# Nanobody swaps against tRNA (pseudouridine(54)-N(1))-methyltransferase

The target is tRNA (pseudouridine(54)-N(1))-methyltransferase from Euryarchaeota.

Target sequence: MREFLIIGSKARTEKFSLNDLPGAGRIDILCRCVSSAFFLSHDIRRDVNVYLLLLGPPDPPKVLKIVGKEVKYMPPDERGIAGLIRKALEIKADKNWKKSTPGIYVAKKGLEELLDEVASDVYYLREDGEDIRKLKDNNALFVLGDHEGVPEELEEIVLRKAKKIIGIPTKSLMAEHCITIVHYELDRKQLNS

Starting nanobody: QVQLVESGGGLVQPGGSLRLSCAASGFTLSDYAMTWVRQAPGKGPEWIADILRSGTLYRDDSTKGRFTISRDNAKNTLYLQMTSLKPEDTALYYCTARKGPKGAAPGSYPYRGPGTQVTVSS

Modelled complex:
């Protein structure tokens, strides 16, 4: 199981325009992360979950859970993914997971509550971390920030909960590209087992 | 002009001790989260410890108990006290500074020093 948690520090927590995703607190970045996490050329990774933590106005926090095993109608493009996120945000969320479209859930949860729920080992993805090629865990959740990184108050939670800081050592990469490289490095290990 | 400059490295025998310094200039060190990192030849970076703006410390388990991170705000300097040194601690040690969220990607705002070499050998 591979899981990704993307912290959308300004991402809107209610319905937003599909015609201005960057203006919705950079929902465009989160959509690209979802696409990178799930899509192969002609298939979807069924052993992947994505959590989107939305911390922007008007009603933070909200978390979306996208379950690869359960998704049926998710397109690979940014606008299509944004449509599903927007639809999930129309649901009146509470502390319980509420189903939107197949495989997509929403809840009113903060970062610490979410990390306490997950069964996977938590890894913090940061450029100064240990090379991901050394990682041997088969049940991992990777925490990433958006274009603004992880706010310090939330980074304290991540550092407390993370088993290890893991990195992709070359250059500072965009979040969606980090996800693609995580997949590549872990897929390589499966070929060698 | 913003700079981090590490010092205090050198050759030391196994079991020895060193204190590394990371002097900040052009900015106030306590406004940043600070990190010690090491990198051995031919290997990727290895995180050692963070000290957050709050003063809260986080340390890697492999050096926990032997390495202590601290800062002196009056001297604008970060420290790494190393004890019980082993040959596997041989690496380039450097510090980084980051301020809260701002950037295009995770970790896109680290200030980094050139590092100080630590060599543990008989």
């Amino acid at each position: 199981m591979r899981e990704f948690l993307i912290i959308g520090s300004k991402a809107r927590t209610e319905k937003f325009s599909l015609n201005d995703l960057p203006g919705a607190g950079r929902i465009d970045i989160l959509c690209r992360c979802v696409s990178s996490a799930f899509f192969l050329s002609h298939d979807i990774r069924r052993d992947v979950n994505v959590y989107l933590l939305l911390l922007g106005p008007p009603d933070p926090p909200k978390v979306l859970k996208i379950v690869g095993k359960e998704v049926k109608y998710m397109p690979p493009d940014e606008r299509g993914i944004a449509g599903l996120i927007r639809k999930a945000l129309e649901i009146k969320a509470d502390k319980n997971w509420k189903k939107s479209t197949p495989g997509i859930y929403v809840a009113k949860k903060g970062l610490e509550e979410l990390l306490d729920e997950v069964a996977s080992d938590v890894y913090y993805l940061r450029e100064d971390g240990e090379d991901i090629r050394k990682l041997k865990d088969n049940n991992a959740l990777f925490v990433l920030g958006d274009h603004e990184g992880v706010p310090e108050e939330l980074e304290e939670i991540v550092l407390r909960k993370a088993k290890k800081i893991i990195g992709i050592p070359t250059k500072s990469l965009m979040a969606e590209h980090c996800i693609t490289i995580v997949h590549y490095e872990l897929d390589r290990k499966q070929l060698n087992s | 002009q913003v700079q981090l400059v590490e010092s205090g490295g050198g050759l030391v025998q196994p079991g020895g001790s060193l204190r590394l310094s990371c002097a900040a200039s052009g900015f106030t060190l306590s406004d940043y989260a600070m990190t010690w990192v090491r990198q051995a030849p031919g290997k990727g970076p290895e995180w050692i410890a963070d000290i957050l703006r709050s003063g809260t410390l986080y340390r890697d388990d492999s050096t926990k108990g032997r390495f202590t991170i601290s800062r002196d705000n009056a001297k604008n300097t970060l420290y790494l006290q190393m004890t019980s040194l082993k040959p596997e601690d041989t690496a380039l040690y450097y510090c980084t500074a980051r301020k809260g969220p701002k950037g295009a990607a995770p970790g896109s705002y680290p200030y980094r020093g050139p590092g100080t070499q630590v060599t543990v050998s008989s």

All structures and outcomes here are computed predictions, and none comes from an experiment.

## CDR3, CDR2 and the target helix

Round 1 makes the swap A105V in the binder's CDR3, and it ranks level with the start. Neither version settles into a reliable pose, so there are no contacts to interpret. The start remains the current lead.

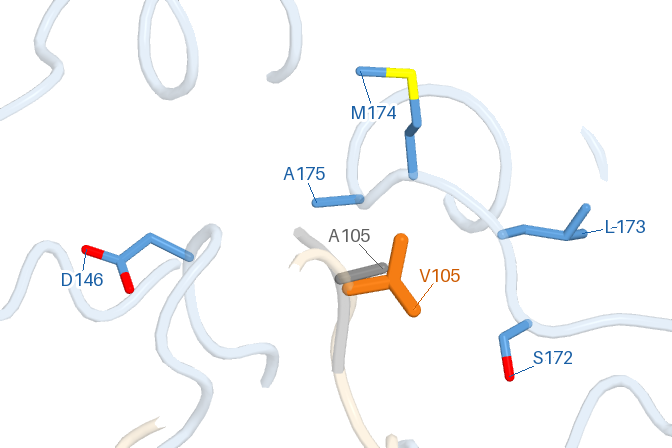
A105V with target D146 and S172 to A175, showing the old side chain in gray, the new one in orange and target residues in blue. Only one of the repeated predictions is pictured each time, with dashes for its possible hydrogen bonds; some don't hold up in repeat predictions, and the text doesn't count them.

Round 2 combines Y58F in CDR2 with K102G in CDR3, and the modelled interface improves greatly. The binder now has a defined pose, with F58 resting against E156, L159 and R160 on a target helix and G102 hydrogen bonding, backbone to backbone, with target V150. Dropping the hydroxyl may suit the nonpolar parts of those helix side chains, and glycine may let CDR3 come closer, but neither swap is tested alone. Both go into the current lead.

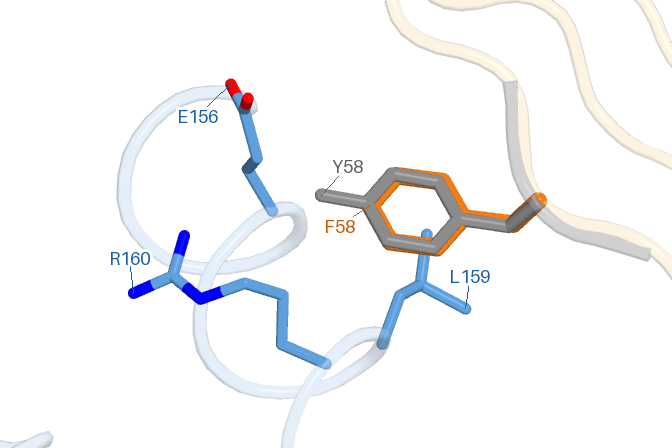
Y58F with target E156, L159 and R160.

Round 3, L52G in CDR2, scores far below the current lead. The leucine lies against target E152, E156 and L159, and with glycine the binder can no longer be placed with confidence. Its nonpolar bulk probably helps seat CDR2 on the helix.

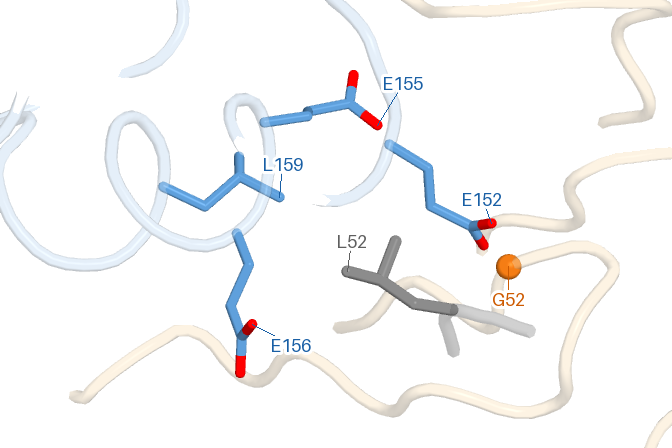
L52G with target E152, E155, E156 and L159.

Round 4 tries L52R, which is strongly disfavored by the calculation. Arginine might look like a partner for the target's glutamates, yet no reliable pose remains. The position seems to need leucine's shape and its contact with target L159 more than a complementary charge.

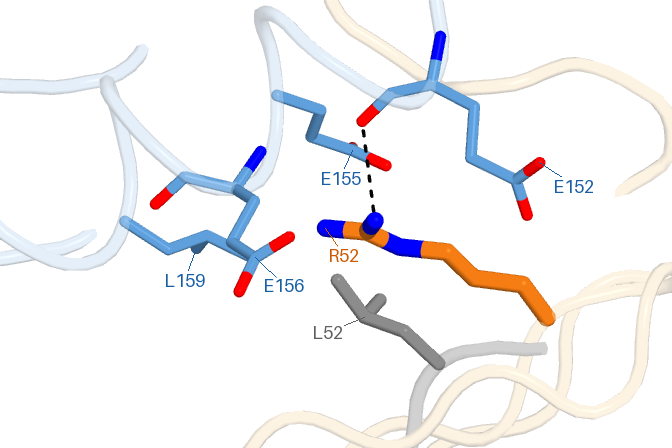
L52R with target E152, E155, E156 and L159.

Round 5 pairs L52R with G107T in CDR3 and ranks far lower. Binder G107 has no consistent target contact beforehand, and the variant has no dependable pose. L52R already does that alone, so all we learn about threonine is that it offers no rescue.

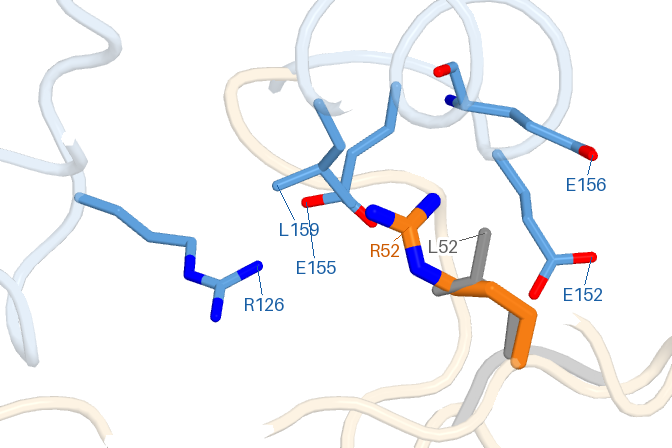
L52R, with the variant laid onto the earlier pose, beside target R126, E152, E155, E156 and L159.

## Around the target's loops and the helix end

Round 6, A105N, is predicted to be harmless but brings no gain. The alanine only grazes target D146, H147 and G149, whereas asparagine hydrogen bonds to the backbone of target G145 and D146. That bonding may just repay the cost of taking a polar group out of water. The current lead keeps alanine.

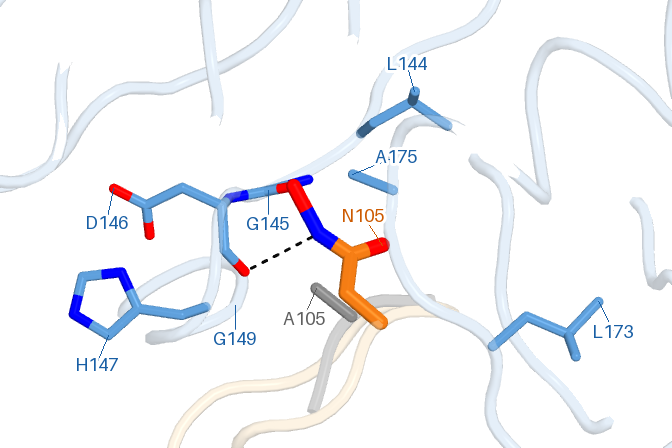
A105N with target L144 to H147, G149, L173 and A175.

In round 7, D50Y in CDR2 makes the modelled interface deteriorate sharply. The aspartate forms a salt bridge with target R126, and with tyrosine the pose becomes uncertain. Lost charge pairing is a likely cause, though the larger ring could also crowd the site.

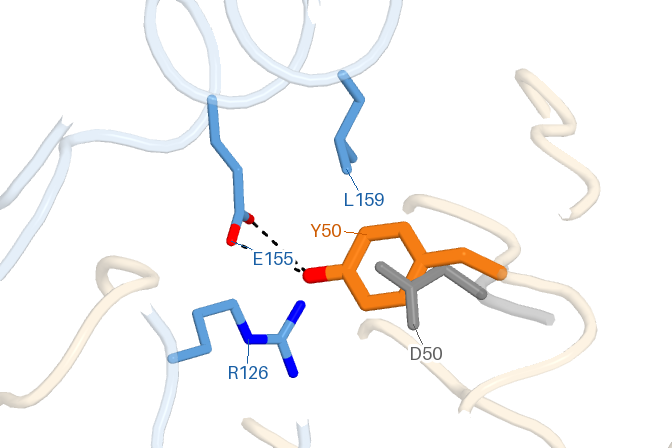
D50Y with target R126, E155 and L159.

Round 8 brings F58L together with P106K in CDR3, and the pair ranks about even with the current lead. Leucine keeps contact with target L159 but trades E156 and R160 for K164 and I165. The lysine, like the proline before it, only skims the target's loops.

Elsewhere, binder T35 gains a hydrogen bond to target R126, and framework P45 gains a backbone bond to target D131 and contact with P169. Binder W47 loses its backbone bond to target D128, while L52 gives up packing and R53 a backbone bond, both at target E152. The gains and losses appear to cancel, and neither swap is kept.

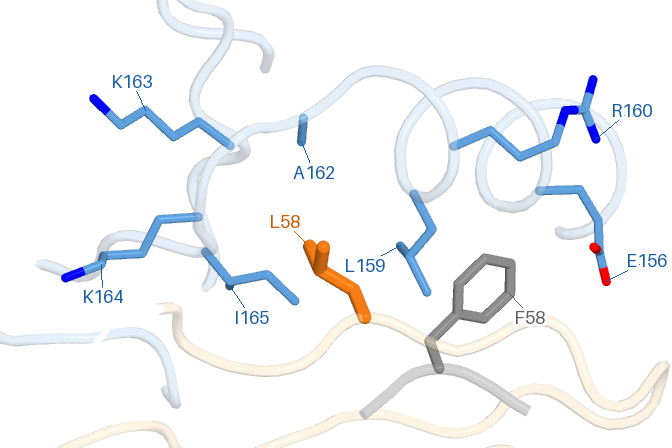
F58L with target E156, L159, R160 and A162 to I165.

Round 9 tests F58D, which is predicted to be very harmful. The ring's contacts with target E156, L159 and R160 give way to an unresolved pose. Aspartate is short and charged, so it probably covers L159 poorly and may be repelled by E156.

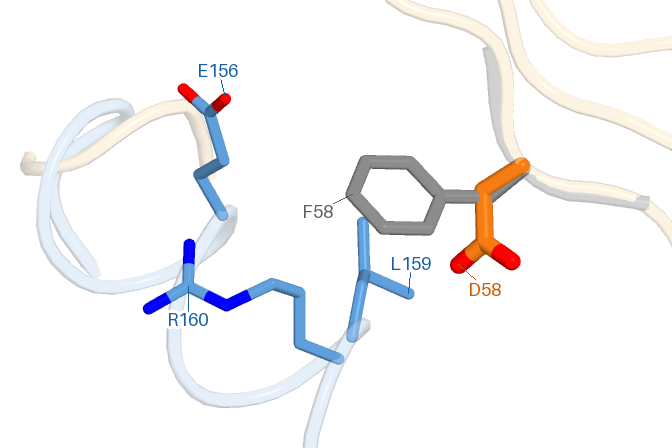
F58D, with the variant laid onto the earlier pose, beside target E156, L159 and R160.

## The CDR3 backbone and CDR1

With P101G in CDR3, round 10 scores far above the current lead and replaces it. Proline lies against the target loop from E148 to P151 but has no amide hydrogen to donate. Glycine has one, and it takes over the backbone bond to target V150 from binder G102.

The G102 backbone now bonds to target Y124, and binder A104 reaches target C178, although the L52 packing and R53 backbone bond at target E152 are lost. Added flexibility plausibly lets CDR3 shift into a better alignment.

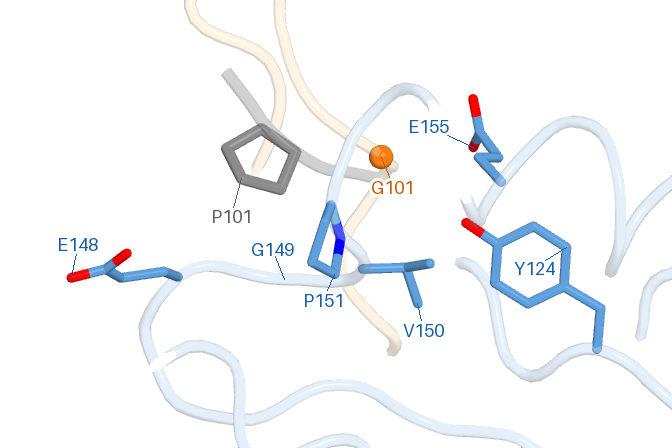
P101G with target Y124, E148 to P151 and E155.

Round 11, T35Y in CDR1, ranks much lower. Threonine sits lightly by target R126 and D128, while tyrosine presses against D128. The contact changes of round 10 reverse, with the bond to target V150 returning from binder G101 to G102. The bulky ring seems to push the binder back into its earlier arrangement.

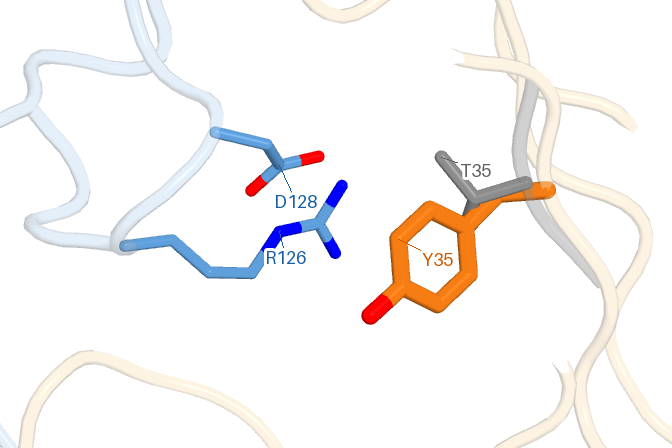
T35Y with target R126 and D128.

## The CDR3 flank and the acidic patch

Round 12 makes A105G, and the ranking hardly moves. Alanine brushes target E127 and L173, and glycine only L173. Binder A104 loses target C178, and binder Y109 loses its hydrogen bond and packing with target D128, which suggests these contacts are dispensable. The swap is not carried forward.

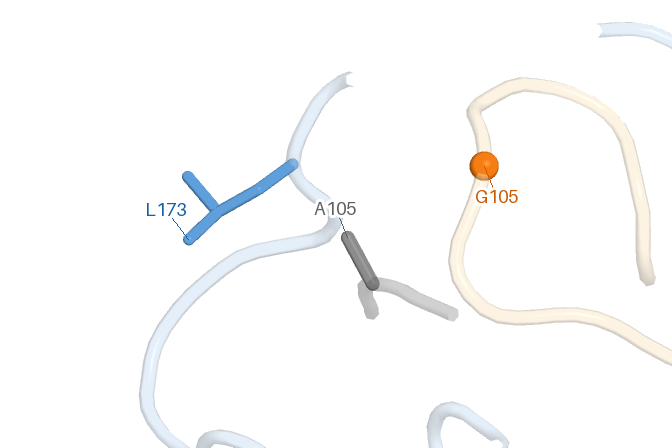
A105G beside target L173, with the old binder laid onto the new pose.

Round 13, S108R in CDR3, comes out neutral in the calculation. Serine makes glancing contact with target E127, and arginine leans on target E148 without a salt bridge. An opposite charge nearby is apparently not enough to help, and serine stays.

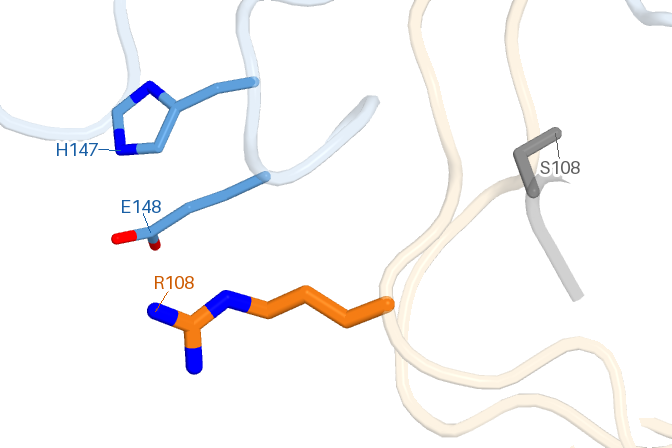
S108R beside target H147 and E148, with the old binder laid onto the new pose.

Round 14 combines R53P in CDR2 with K99T in CDR3, and the modelled interface deteriorates badly. Proline still touches target E152 but cannot keep arginine's salt bridge to it, and threonine loses lysine's faint contact with the same glutamate. The salt bridge from binder D60 to target K164 also goes, as does A104's contact with target C178. Removing positive charge beside an acidic patch is a plausible cause, as is proline's constraint on CDR2, but the swaps cannot be separated.

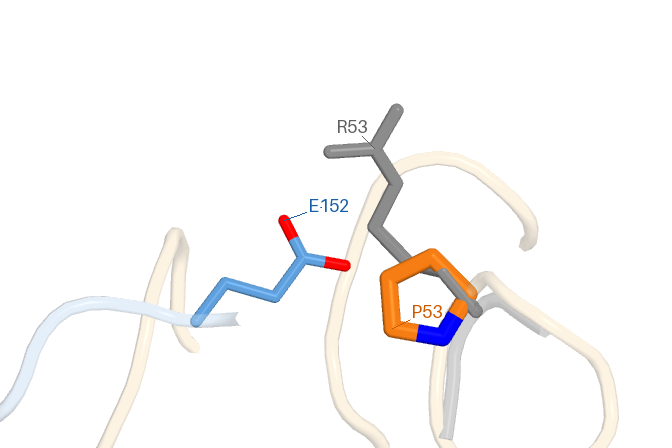
R53P with target E152.

## The surface around target L125 and R126

Round 15, G103I in CDR3, is favored by the calculation and becomes the current lead. Glycine only skirts target L125, R126 and E127. Isoleucine forms a backbone-to-backbone bond with target L125 and nestles among L125, R126, G167, I168 and C178, apparently filling a largely nonpolar hollow.

Nearby, binder G102 and S108 gain hydrogen bonds to the backbone of target E127 and E148, respectively, and binder A104 moves from target C178 to M174. Binder Y109 gives up its hydrogen bonds to target R126 and D128.

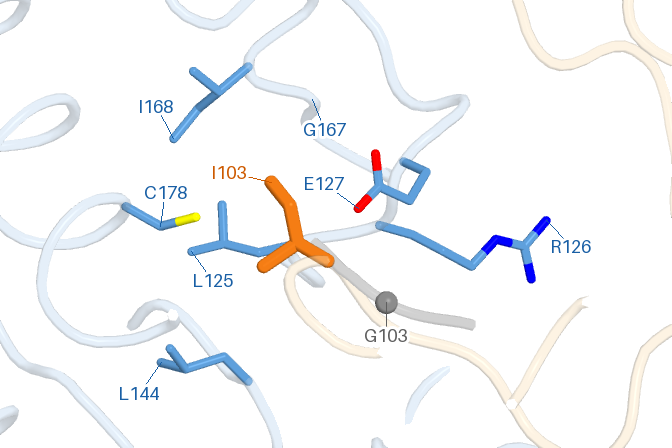
G103I with target L125 to E127, L144, G167, I168 and C178.

Round 16 joins D50Y with G100L in CDR3 and scores far below the current lead. Beforehand, binder D50 pairs with target R126, and G100 lightly contacts target V150, P151, E152 and E155. Afterward no trustworthy pose emerges. Given round 7, D50Y could account for this, leaving leucine's own effect unknown.

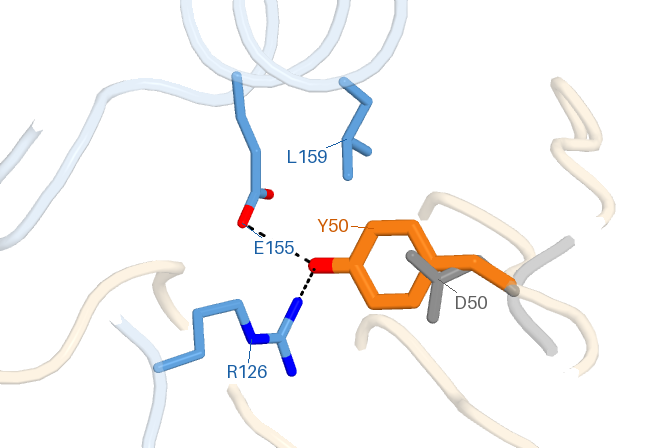
D50Y with target R126, E155 and L159.

Round 17 tries G102H, which ranks lower. Glycine's backbone bonds to target Y124 and E127 are replaced by histidine's packing against target E148 and G149. Binder I103 also loses its backbone bond to target L125, and S108 its bond to target E148. A large side chain here probably pulls the loop out of alignment.

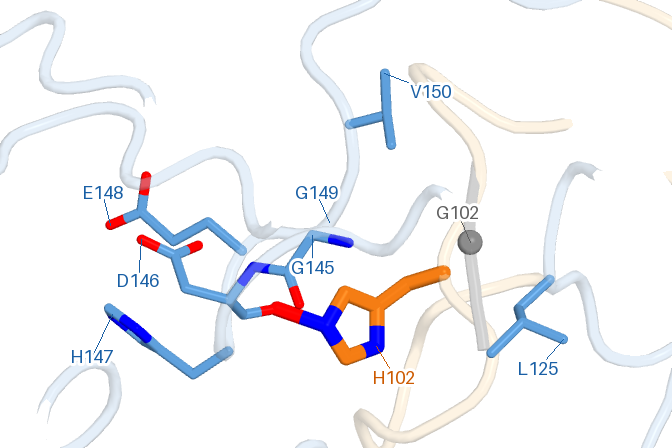
G102H with target L125 and G145 to V150.

## The interface as a whole

The best design carries Y58F, P101G, K102G and G103I. It ranks far above the start, and its interface is predicted with confidence.

Its sequence: QVQLVESGGGLVQPGGSLRLSCAASGFTLSDYAMTWVRQAPGKGPEWIADILRSGTLFRDDSTKGRFTISRDNAKNTLYLQMTSLKPEDTALYYCTARKGGGIAAPGSYPYRGPGTQVTVSS

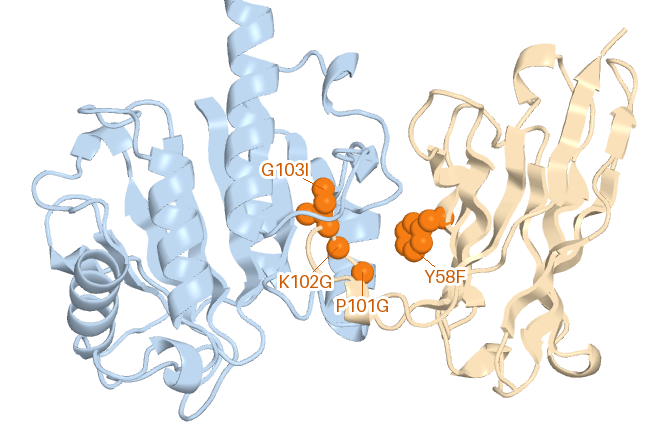
The whole final complex, with the target pale blue, the binder pale orange and side chains that differ from the start as orange spheres.

In CDR3, the predictions favor glycines at 101 and 102, whose backbones bond to target V150, Y124 and E127, followed by a hydrophobic isoleucine at 103 against target L125, I168 and C178.

In CDR2, they favor nonpolar side chains at 52 and 58 over target L159, an acid at 50 for target R126 and, less certainly, a base at 53 for target E152. Binder R98 adds a salt bridge to target E155, and framework V37, P45 and W47 gather around target D128, though none of these positions is varied.

The calculation argues against glycine or arginine at binder position 52, aspartate at 58, bulky rings at 35, 50 or 102, and R53P combined with K99T. The swaps tried at 105 and 108 are tolerated but bring no predicted benefit, even when they add contacts.